# Editing a minibinder against an ADF-H domain protein

The target is an ADF-H domain-containing protein from Blepharisma stoltei.

Target sequence: MVDANLNVDDACVNAFNRLKLTKDIRFVIFKVEGESQVIVERVGDLASTYQDFVSSLPHNEPRFVVYDYEFRKDDGITSNKIVFIHWSPDNSIVKNKMIYASTKENLKRRFSGIHREVQACSVSEVEESEIVQALR

Starting minibinder: SVVTSRRLLARSVGLPERSSPEGEEALARAFIAYMFPNATDLELTAEEVIAEGVRRYTFTFRSRGRRYRFVVEVDGDTVRLSPEELPQ

Predicted structure:
């Protein structure tokens, strides 16, 4: 029996602050480790493309993601919006899907300034055009 | 199975915390629909009092060509979630 009220490793909050406040990373991928805590699995630097992010997602395991999406206007001015993505691919083990779904609020409540939250169950649901549309 | 709290589940699906059987059923249904957004035929097939103050809700549904039974047991503020894929 797994308690879904998992501990959130301090590194998760630190990584989110780098993304939101320091603005020196593009995305963070979070993973449930050992059915006991949420940890940072991967950080994407500012040179990371959206495709680099999508390619980092496991095909058969859930993850949580924060992505700092940069909109560039014609005048060179940029606007940034943060999306929280619950990656829950359809072929994940059901126990894992349940652990992530149940603990999502433990992680998300540590983050302020999320513009949108999405759940994606397939690559098509996490495509860049879908995320851009969700952020508008 | 996974154990969580009524409060955390309710927040995750945007529903109020309610202790009535109707409120508990709505919470369980909303959480299952969140976990399995492609679910069809989501039905409550049993609702039982299994001990003093403990209610069990059994759902069945289909998702992506597979059948599931999802048991939700509510014991005060504690919720136990037990999904299971059914054979063909």
């Amino acid at each position: 029996m797994v308690d879904a009220n998992l501990n959130v490793d301090d590194a998760c909050v630190n990584a989110f602050n780098r993304l939101k406040l320091t603005k020196d990373i593009r995305f963070v991928i979070f993973k449930v480790e050992g059915e006991s805590q949420v940890i940072v699995e991967r950080v994407g630097d500012l040179a990371s493309t959206y495709q680099d992010f999508v390619s980092s997602l496991p095909h058969n395991e859930p993850r949580f993601v924060v992505y700092d999406y940069e909109f560039r206007k014609d005048d060179g001015i940029t606007s940034n919006k943060i999306v929280f993505i619950h990656w829950s691919p359809d072929n994940s083990i059901v126990k894992n899907k349940m652990i992530y779904a149940s603990t999502k609020e433990n992680l998300k409540r540590r983050f302020s300034g999320i513009h949108r939250e999405v759940q994606a169950c397939s690559v098509s649901e996490v495509e860049e055009s879908e995320i851009v549309q969700a952020l508008r | 199975s996974v154990v969580t709290s009524r409060r955390l589940l309710a927040r995750s699906v945007g529903l109020p915390e309610r202790s009535s059987p109707e409120g508990e059923e709505a919470l369980a249904r909303a959480f299952i629909a969140y976990m399995f957004p492609n679910a069809t035929d989501l039905e409550l097939t049993a609702e039982e009092v299994i001990a003093e103050g403990v209610r069990r809700y059994t759902f069945t549904f289909r998702s992506r060509g597979r059948r599931y039974r999802f048991v939700v047991e509510v014991d005060g503020d504690t919720v136990r979630l037990s999904p299971e894929e059914l054979p063909q």

All structures and binding changes described here come from computer prediction, not from laboratory measurement.

## The first strand, first helix and loop after the second helix

Round 1. The binder's V2, in its first strand, rests against the target's V2, A4 and M98. What does V2A do?

Prediction: The edit is harmless to binding but brings no gain, so the starting design remains the current lead. Alanine still reaches the target's V2 and M98 but loses A4, and the binder's F36 slips off target V94. The full bulk of valine seems dispensable here.

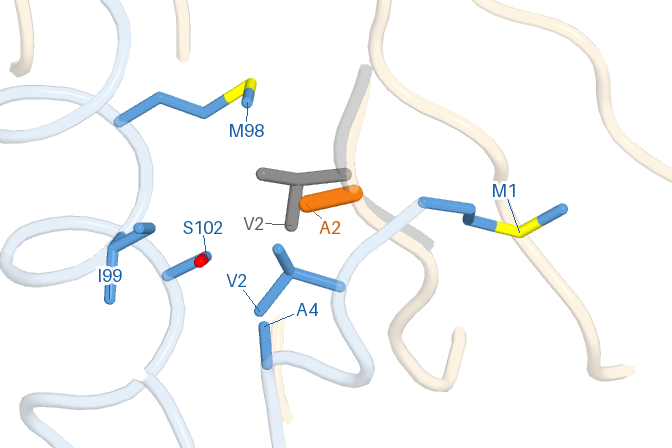
V2A near target V2, A4 and M98, with the old side chain in gray, the new one in orange and target residues in blue. These views use one predicted model apiece and draw its polar contacts as dashes; some don't hold up in repeat predictions, and the text doesn't count them.

Round 2. In the loop after the binder's second helix, N38 only grazes the target's D90. How does N38R fare?

Prediction: Binding is stronger, and this design becomes the current lead. Arginine lies against D90 and forms salt bridges with both it and target E125. A long, positively charged side chain probably suits this acidic pair better than short, neutral asparagine.

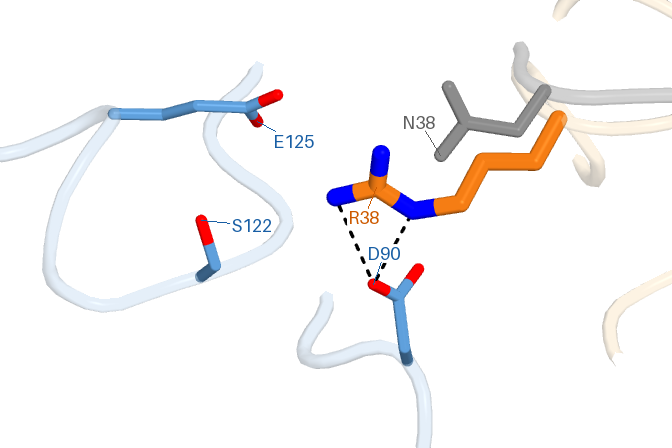
N38R with target D90, S122 and E125.

Round 3. The binder's S12, in the first helix, has faint contact with target K104 and E105. Does S12A matter?

Prediction: Affinity is essentially unchanged, and the edit is not kept. The backbone at position 12 now hydrogen-bonds to K104, and binder L8 touches target N5. The serine hydroxyl apparently contributes little.

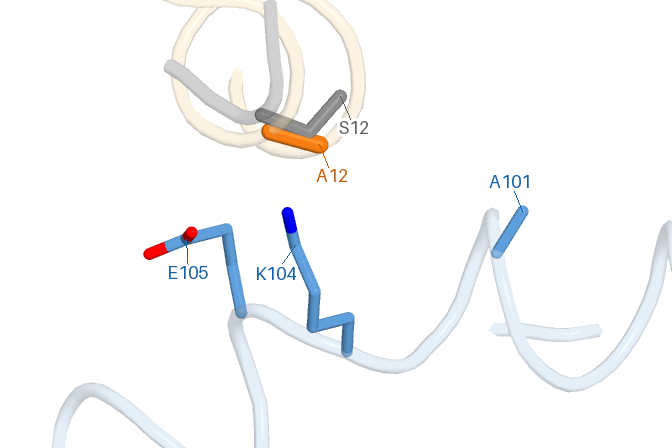
S12A with target A101, K104 and E105.

Round 4. T4, in the binder's first strand, brushes the target's A4 and S102. What comes of T4I?

Prediction: The edit is helpful and joins R38 in the current lead. Isoleucine settles against both target residues, although binder M35 loses a backbone hydrogen bond to target K97. Like threonine, isoleucine is branched near the backbone and suits a strand, but its larger, nonpolar side chain probably fills this space better.

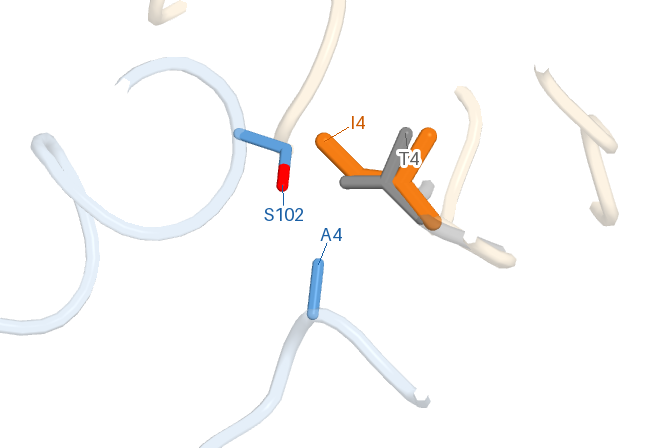
T4I with target A4 and S102.

## The second helix and its surroundings

Round 5. The binder's Y34, in the second helix, hydrogen-bonds to target H86 and K104 and lies against those two, A101 and Q119. Its backbone also bonds to Q119. What happens with Y34A?

Prediction: Binding is much weaker, and tyrosine stays. Only the backbone bond to Q119 survives. A methyl group can replace neither the ring's broad surface nor the hydroxyl's hydrogen bonds, which likely explains the size of the loss.

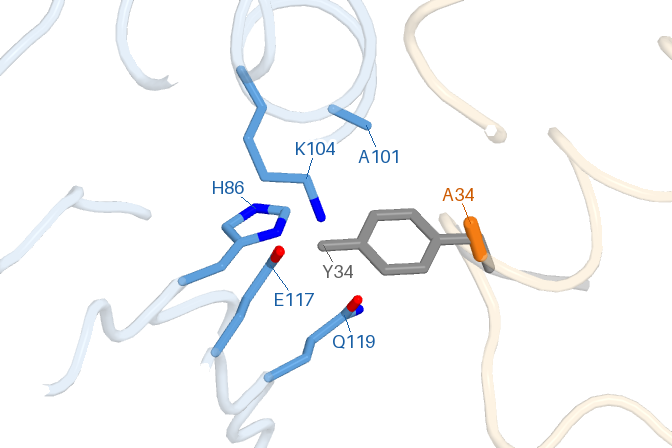
Y34A with target H86, A101, K104 and Q119.

Round 6. Binder L8 touches target E105, P37 in the loop touches C121, R38 pairs with D90 and E125, and L81 in the fifth strand skims M98. What is the effect of L8H + P37W + R38E + L81I?

Prediction: The combination is very harmful and is dropped. W37 spreads over target Q119, A120 and C121, and I81 meets M98, but H8 only grazes N5. E38 gives up both salt bridges and puts a negative charge near target E125, while binder Y34 loses hold of H86. The charge reversal is a plausible cause, though the four edits cannot be judged separately.

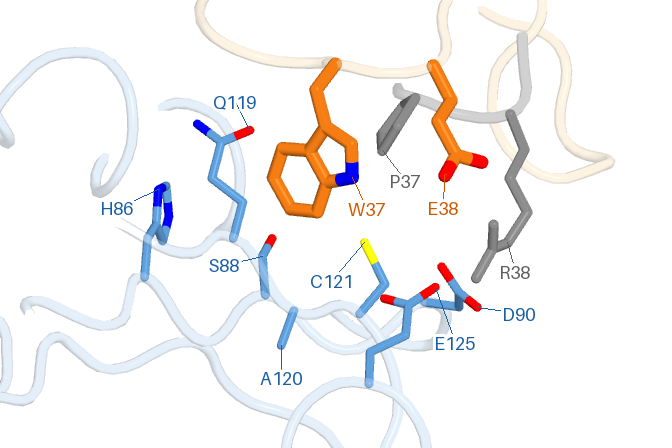
P37W + R38E with target D90, Q119, A120, C121 and E125.

Round 7. Binder Y34 sits among target H86, A101, K104 and Q119. How does the design respond to Y34Q?

Prediction: The edit is expected to reduce affinity sharply, so the current lead stands. Glutamine keeps a hydrogen bond to K104 and the backbone bond to Q119, but loses the H86 bond and the ring's packing. Together with the alanine result, this suggests that the site needs aromatic bulk as well as a polar tip.

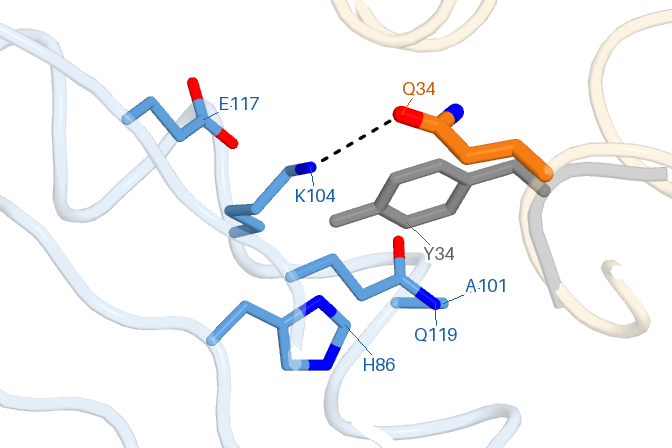
Y34Q with target H86, A101, K104 and Q119.

## The strands and the helices beside them

Round 8. The binder's V3, in the first strand, makes backbone hydrogen bonds with the backbone of target V2 and A4. What does V3I change?

Prediction: The swap is harmless, with no clear benefit, and is set aside. Isoleucine preserves both bonds and adds contact with target M1. This position probably works mainly through its backbone, which either residue supplies.

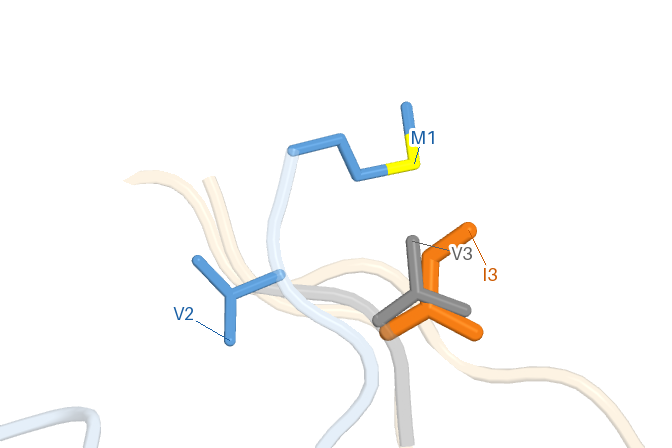
V3I with target M1 and V2.

Round 9. M35, in the binder's second helix, leans on the target's K97 and M98. What follows from M35N?

Prediction: Binding is far weaker, and methionine is retained. Asparagine touches only M98. Binder F70 gains contact with that residue too, but binder V2 loses the target's V2 and A4, and binder F31 loses S102. A polar side chain is probably a poor substitute for methionine's flexible, nonpolar one against this target helix.

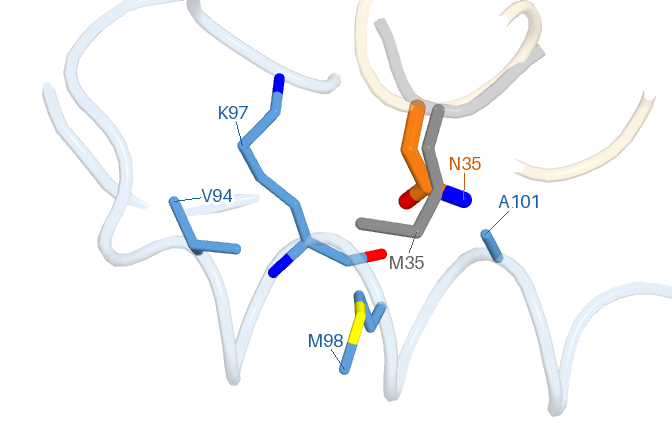
M35N with target V94, K97, M98 and A101.

Round 10. In the binder's fifth strand, P83 contacts target V94 and M98. How does P83L turn out?

Prediction: The edit is expected to enhance affinity and is carried into the current lead. Leucine touches the same two residues. Elsewhere, binder L8 gains target A4, and binder F36 takes over from M35 against target K97. Leucine may cover the hydrophobic patch more fully, or suit the strand better than proline, which lacks a backbone NH.

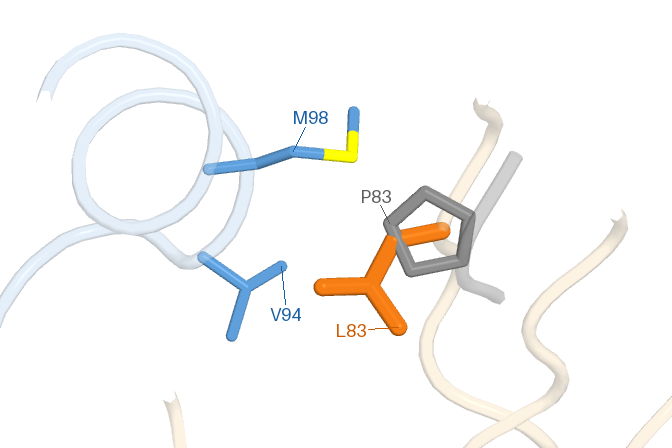
P83L with target V94 and M98.

Round 11. The binder's R11, in the first helix, makes only glancing contact with target E105. Does R11K make a difference?

Prediction: Binding stays about the same, and the edit is not adopted. Lysine sits more closely against E105 but forms no salt bridge. The two positive side chains seem interchangeable here.

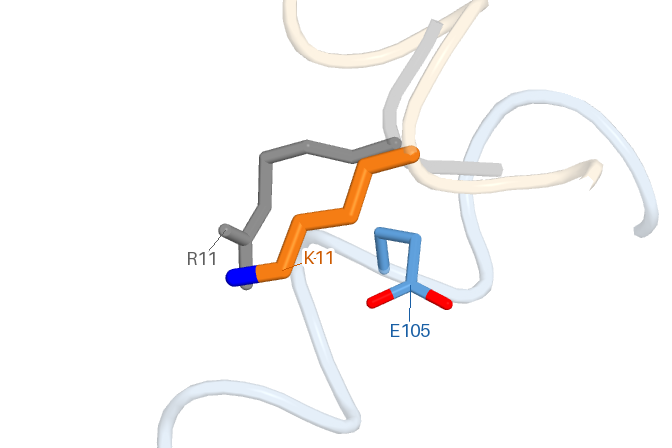
R11K with target E105.

Round 12. With L83 in place, binder V3 touches target M1 and pairs through its backbone with target V2 and A4. What does V3I do in this setting?

Prediction: It is again harmless, and the current lead keeps valine. Isoleucine makes the same contacts, so its extra carbon appears to add little.

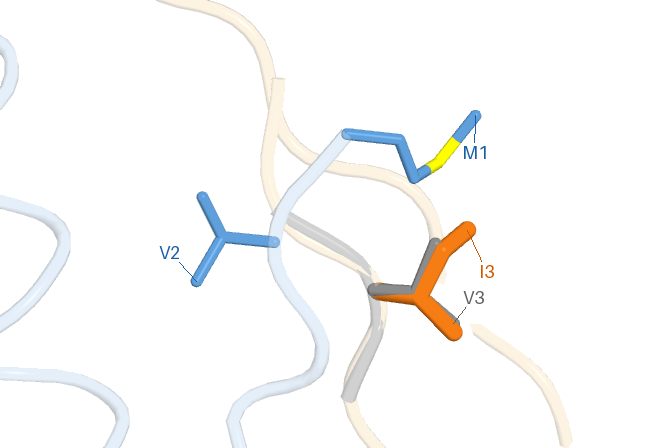
V3I with target M1 and V2.

Round 13. F61, in the binder's third strand, has no consistent contact with the target. What about F61Y?

Prediction: The edit is harmful and is discarded. Tyrosine makes no consistent target contact either, yet binder V2 loses target A4 and I99, and binder L8 loses A4. Binder R38 and F70 gain contact with target D90 and M98, respectively. Direct contacts do not explain the result, but the added hydroxyl may disturb the binder's own packing.

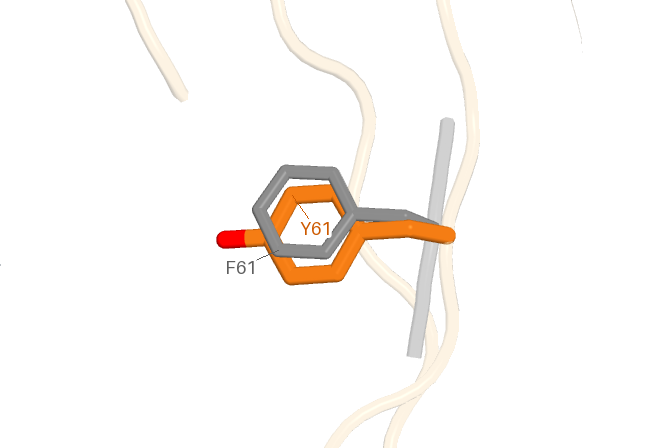
F61Y, with no target residue near enough to be drawn.

## Both helices and the flanking strands

Round 14. Binder Y34 engages target H86, A101, K104 and Q119, while M35 touches M98 and A101. In the fifth strand, S82 skims target M98 and L83 covers V94 and M98. How does Y34R + M35Y + S82K + L83Y fare?

Prediction: Binding is much weaker, and none of these edits is kept. R34 holds on to Q119 but brings a positive charge close to target K104. Y35 takes over several of the old tyrosine's contacts, including a hydrogen bond to K104. K82 still only skims M98, and Y83 adds target K95. Losing Y34 is a likely contributor, given rounds 5 and 7, but this round isolates no single edit.

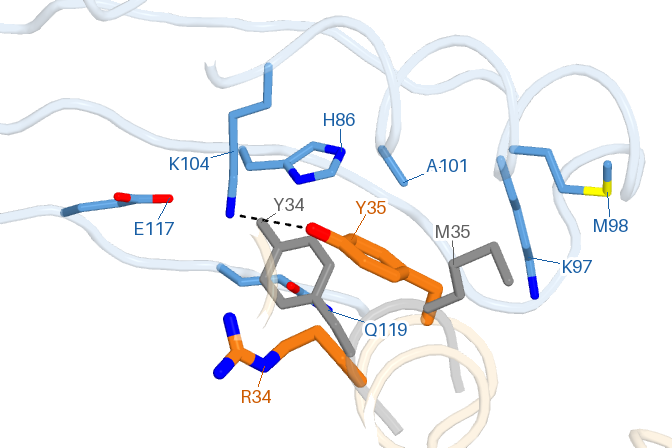
Y34R + M35Y with target H86, M98, A101, K104 and Q119.

Round 15. Binder V3 lies along the target's M1, V2 and A4, and L8 touches target A4, E105 and N106. Binder R11 grazes E105, as S12 does A101, K104 and E105. What results from V3I + L8D + R11K + S12V?

Prediction: The set is helpful, and all four edits enter the current lead. D8 stays against E105 and forms a salt bridge with target R109, while K11 moves closer to E105. I3 and V12 keep their predecessors' contacts, and binder M35 regains its backbone bond to target K97. Since V3I and R11K were each neutral alone, the new salt bridge is an appealing explanation, but S12V or the combination could also be responsible.

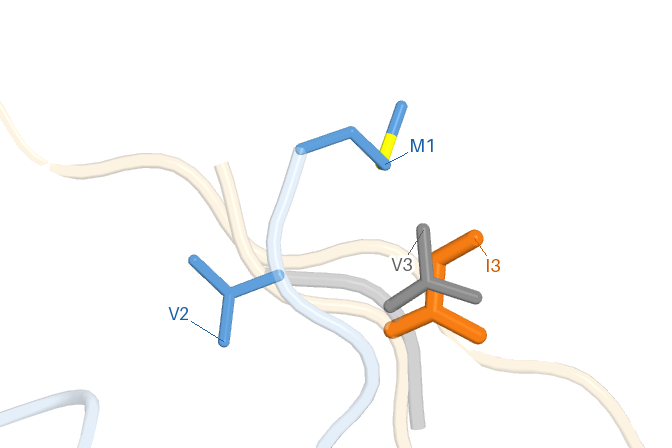
V3I, one of this round's edits, with target M1 and V2.

Round 16. Binder M35 rests on target M98 and bonds through its backbone to K97. What is the outcome of M35E?

Prediction: Affinity is expected to fall, so methionine remains. Glutamate keeps the backbone bond, adds hydrogen bonds to target S88 and Q119, and touches K97 and A101, but leaves M98. The new bonds may not repay the cost of partly burying a charge. As with asparagine, a polar residue seems to suit this spot less well.

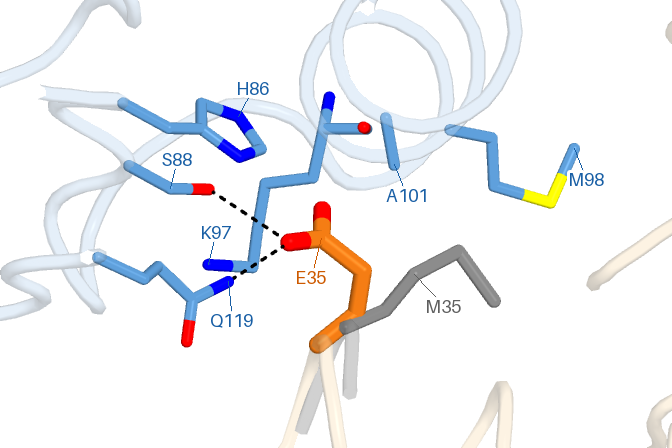
M35E with target S88, K97, M98, A101 and Q119.

Round 17. The binder's D8 touches target E105 and forms a salt bridge with R109. What does D8R do?

Prediction: Binding is weaker, and the current lead keeps aspartate. Arginine touches and hydrogen-bonds to target N106, but sets its positive charge beside R109. Trading attraction for repulsion is the likely reason, which supports a role for D8 in round 15.

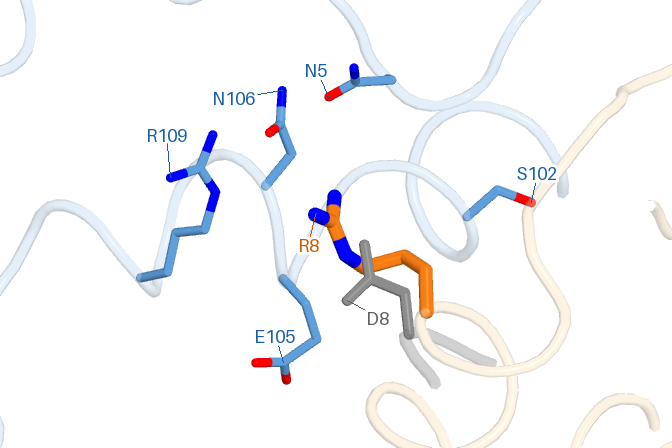
D8R with target E105, N106 and R109.

Round 18. Binder S1 makes a backbone bond to target V2, and D8 contacts E105 and R109. Y68, in the binder's fourth strand, lies against target V94, while L81 brushes M98 and S102. What happens with S1F + D8A + Y68R + L81V?

Prediction: The set is very harmful and is not carried forward. F1 keeps the backbone bond and V81 meets M98, but A8 loses the salt bridge, and R68 scarcely reaches V94. The lost charge pair and lost aromatic packing may both matter, though their shares are unknown.

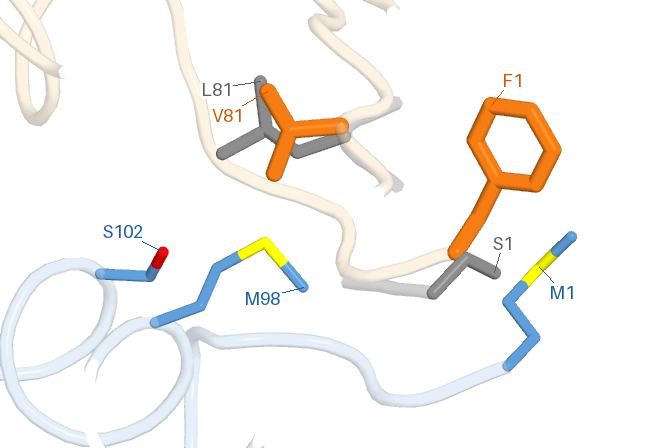
S1F + L81V, two of this round's edits, with target M1, M98 and S102.

## The whole interface

The best design is that of round 15, which differs from the start by V3I + T4I + L8D + R11K + S12V + N38R + P83L. Its predicted binding is much stronger than the starting design's, and its interface is modelled with confidence.

Final sequence: SVIISRRDLAKVVGLPERSSPEGEEALARAFIAYMFPRATDLELTAEEVIAEGVRRYTFTFRSRGRRYRFVVEVDGDTVRLSLEELPQ

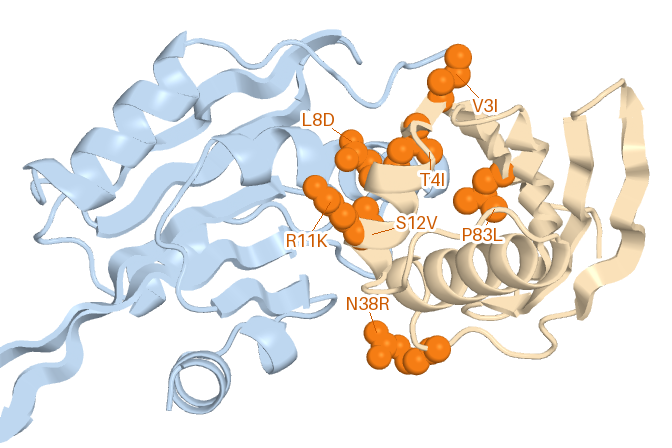
The final complex, with the target in pale blue, the binder in pale orange and side chains that differ from the start as orange spheres.

What does this target want from a binder? The predictions favor tyrosine at binder position 34, with its ring against target H86, A101 and Q119 and hydrogen bonds to H86 and K104. They favor nonpolar side chains along the neighboring target helix: methionine at 35 against M98, leucine at 83 over V94 and M98, and isoleucine at 4 against S102 and the target's A4. The binder's first strand pairs with the target's N-terminal backbone and tolerates modest side-chain changes at 2 and 3.

The predictions also favor complementary charges, with arginine at binder position 38 for target D90 and E125 and, less certainly, aspartate at 8 for target R109. They argue against reversing those charges, removing the ring at 34, putting asparagine or glutamate at 35, or adding a hydroxyl to binder F61, even though it lies away from the target.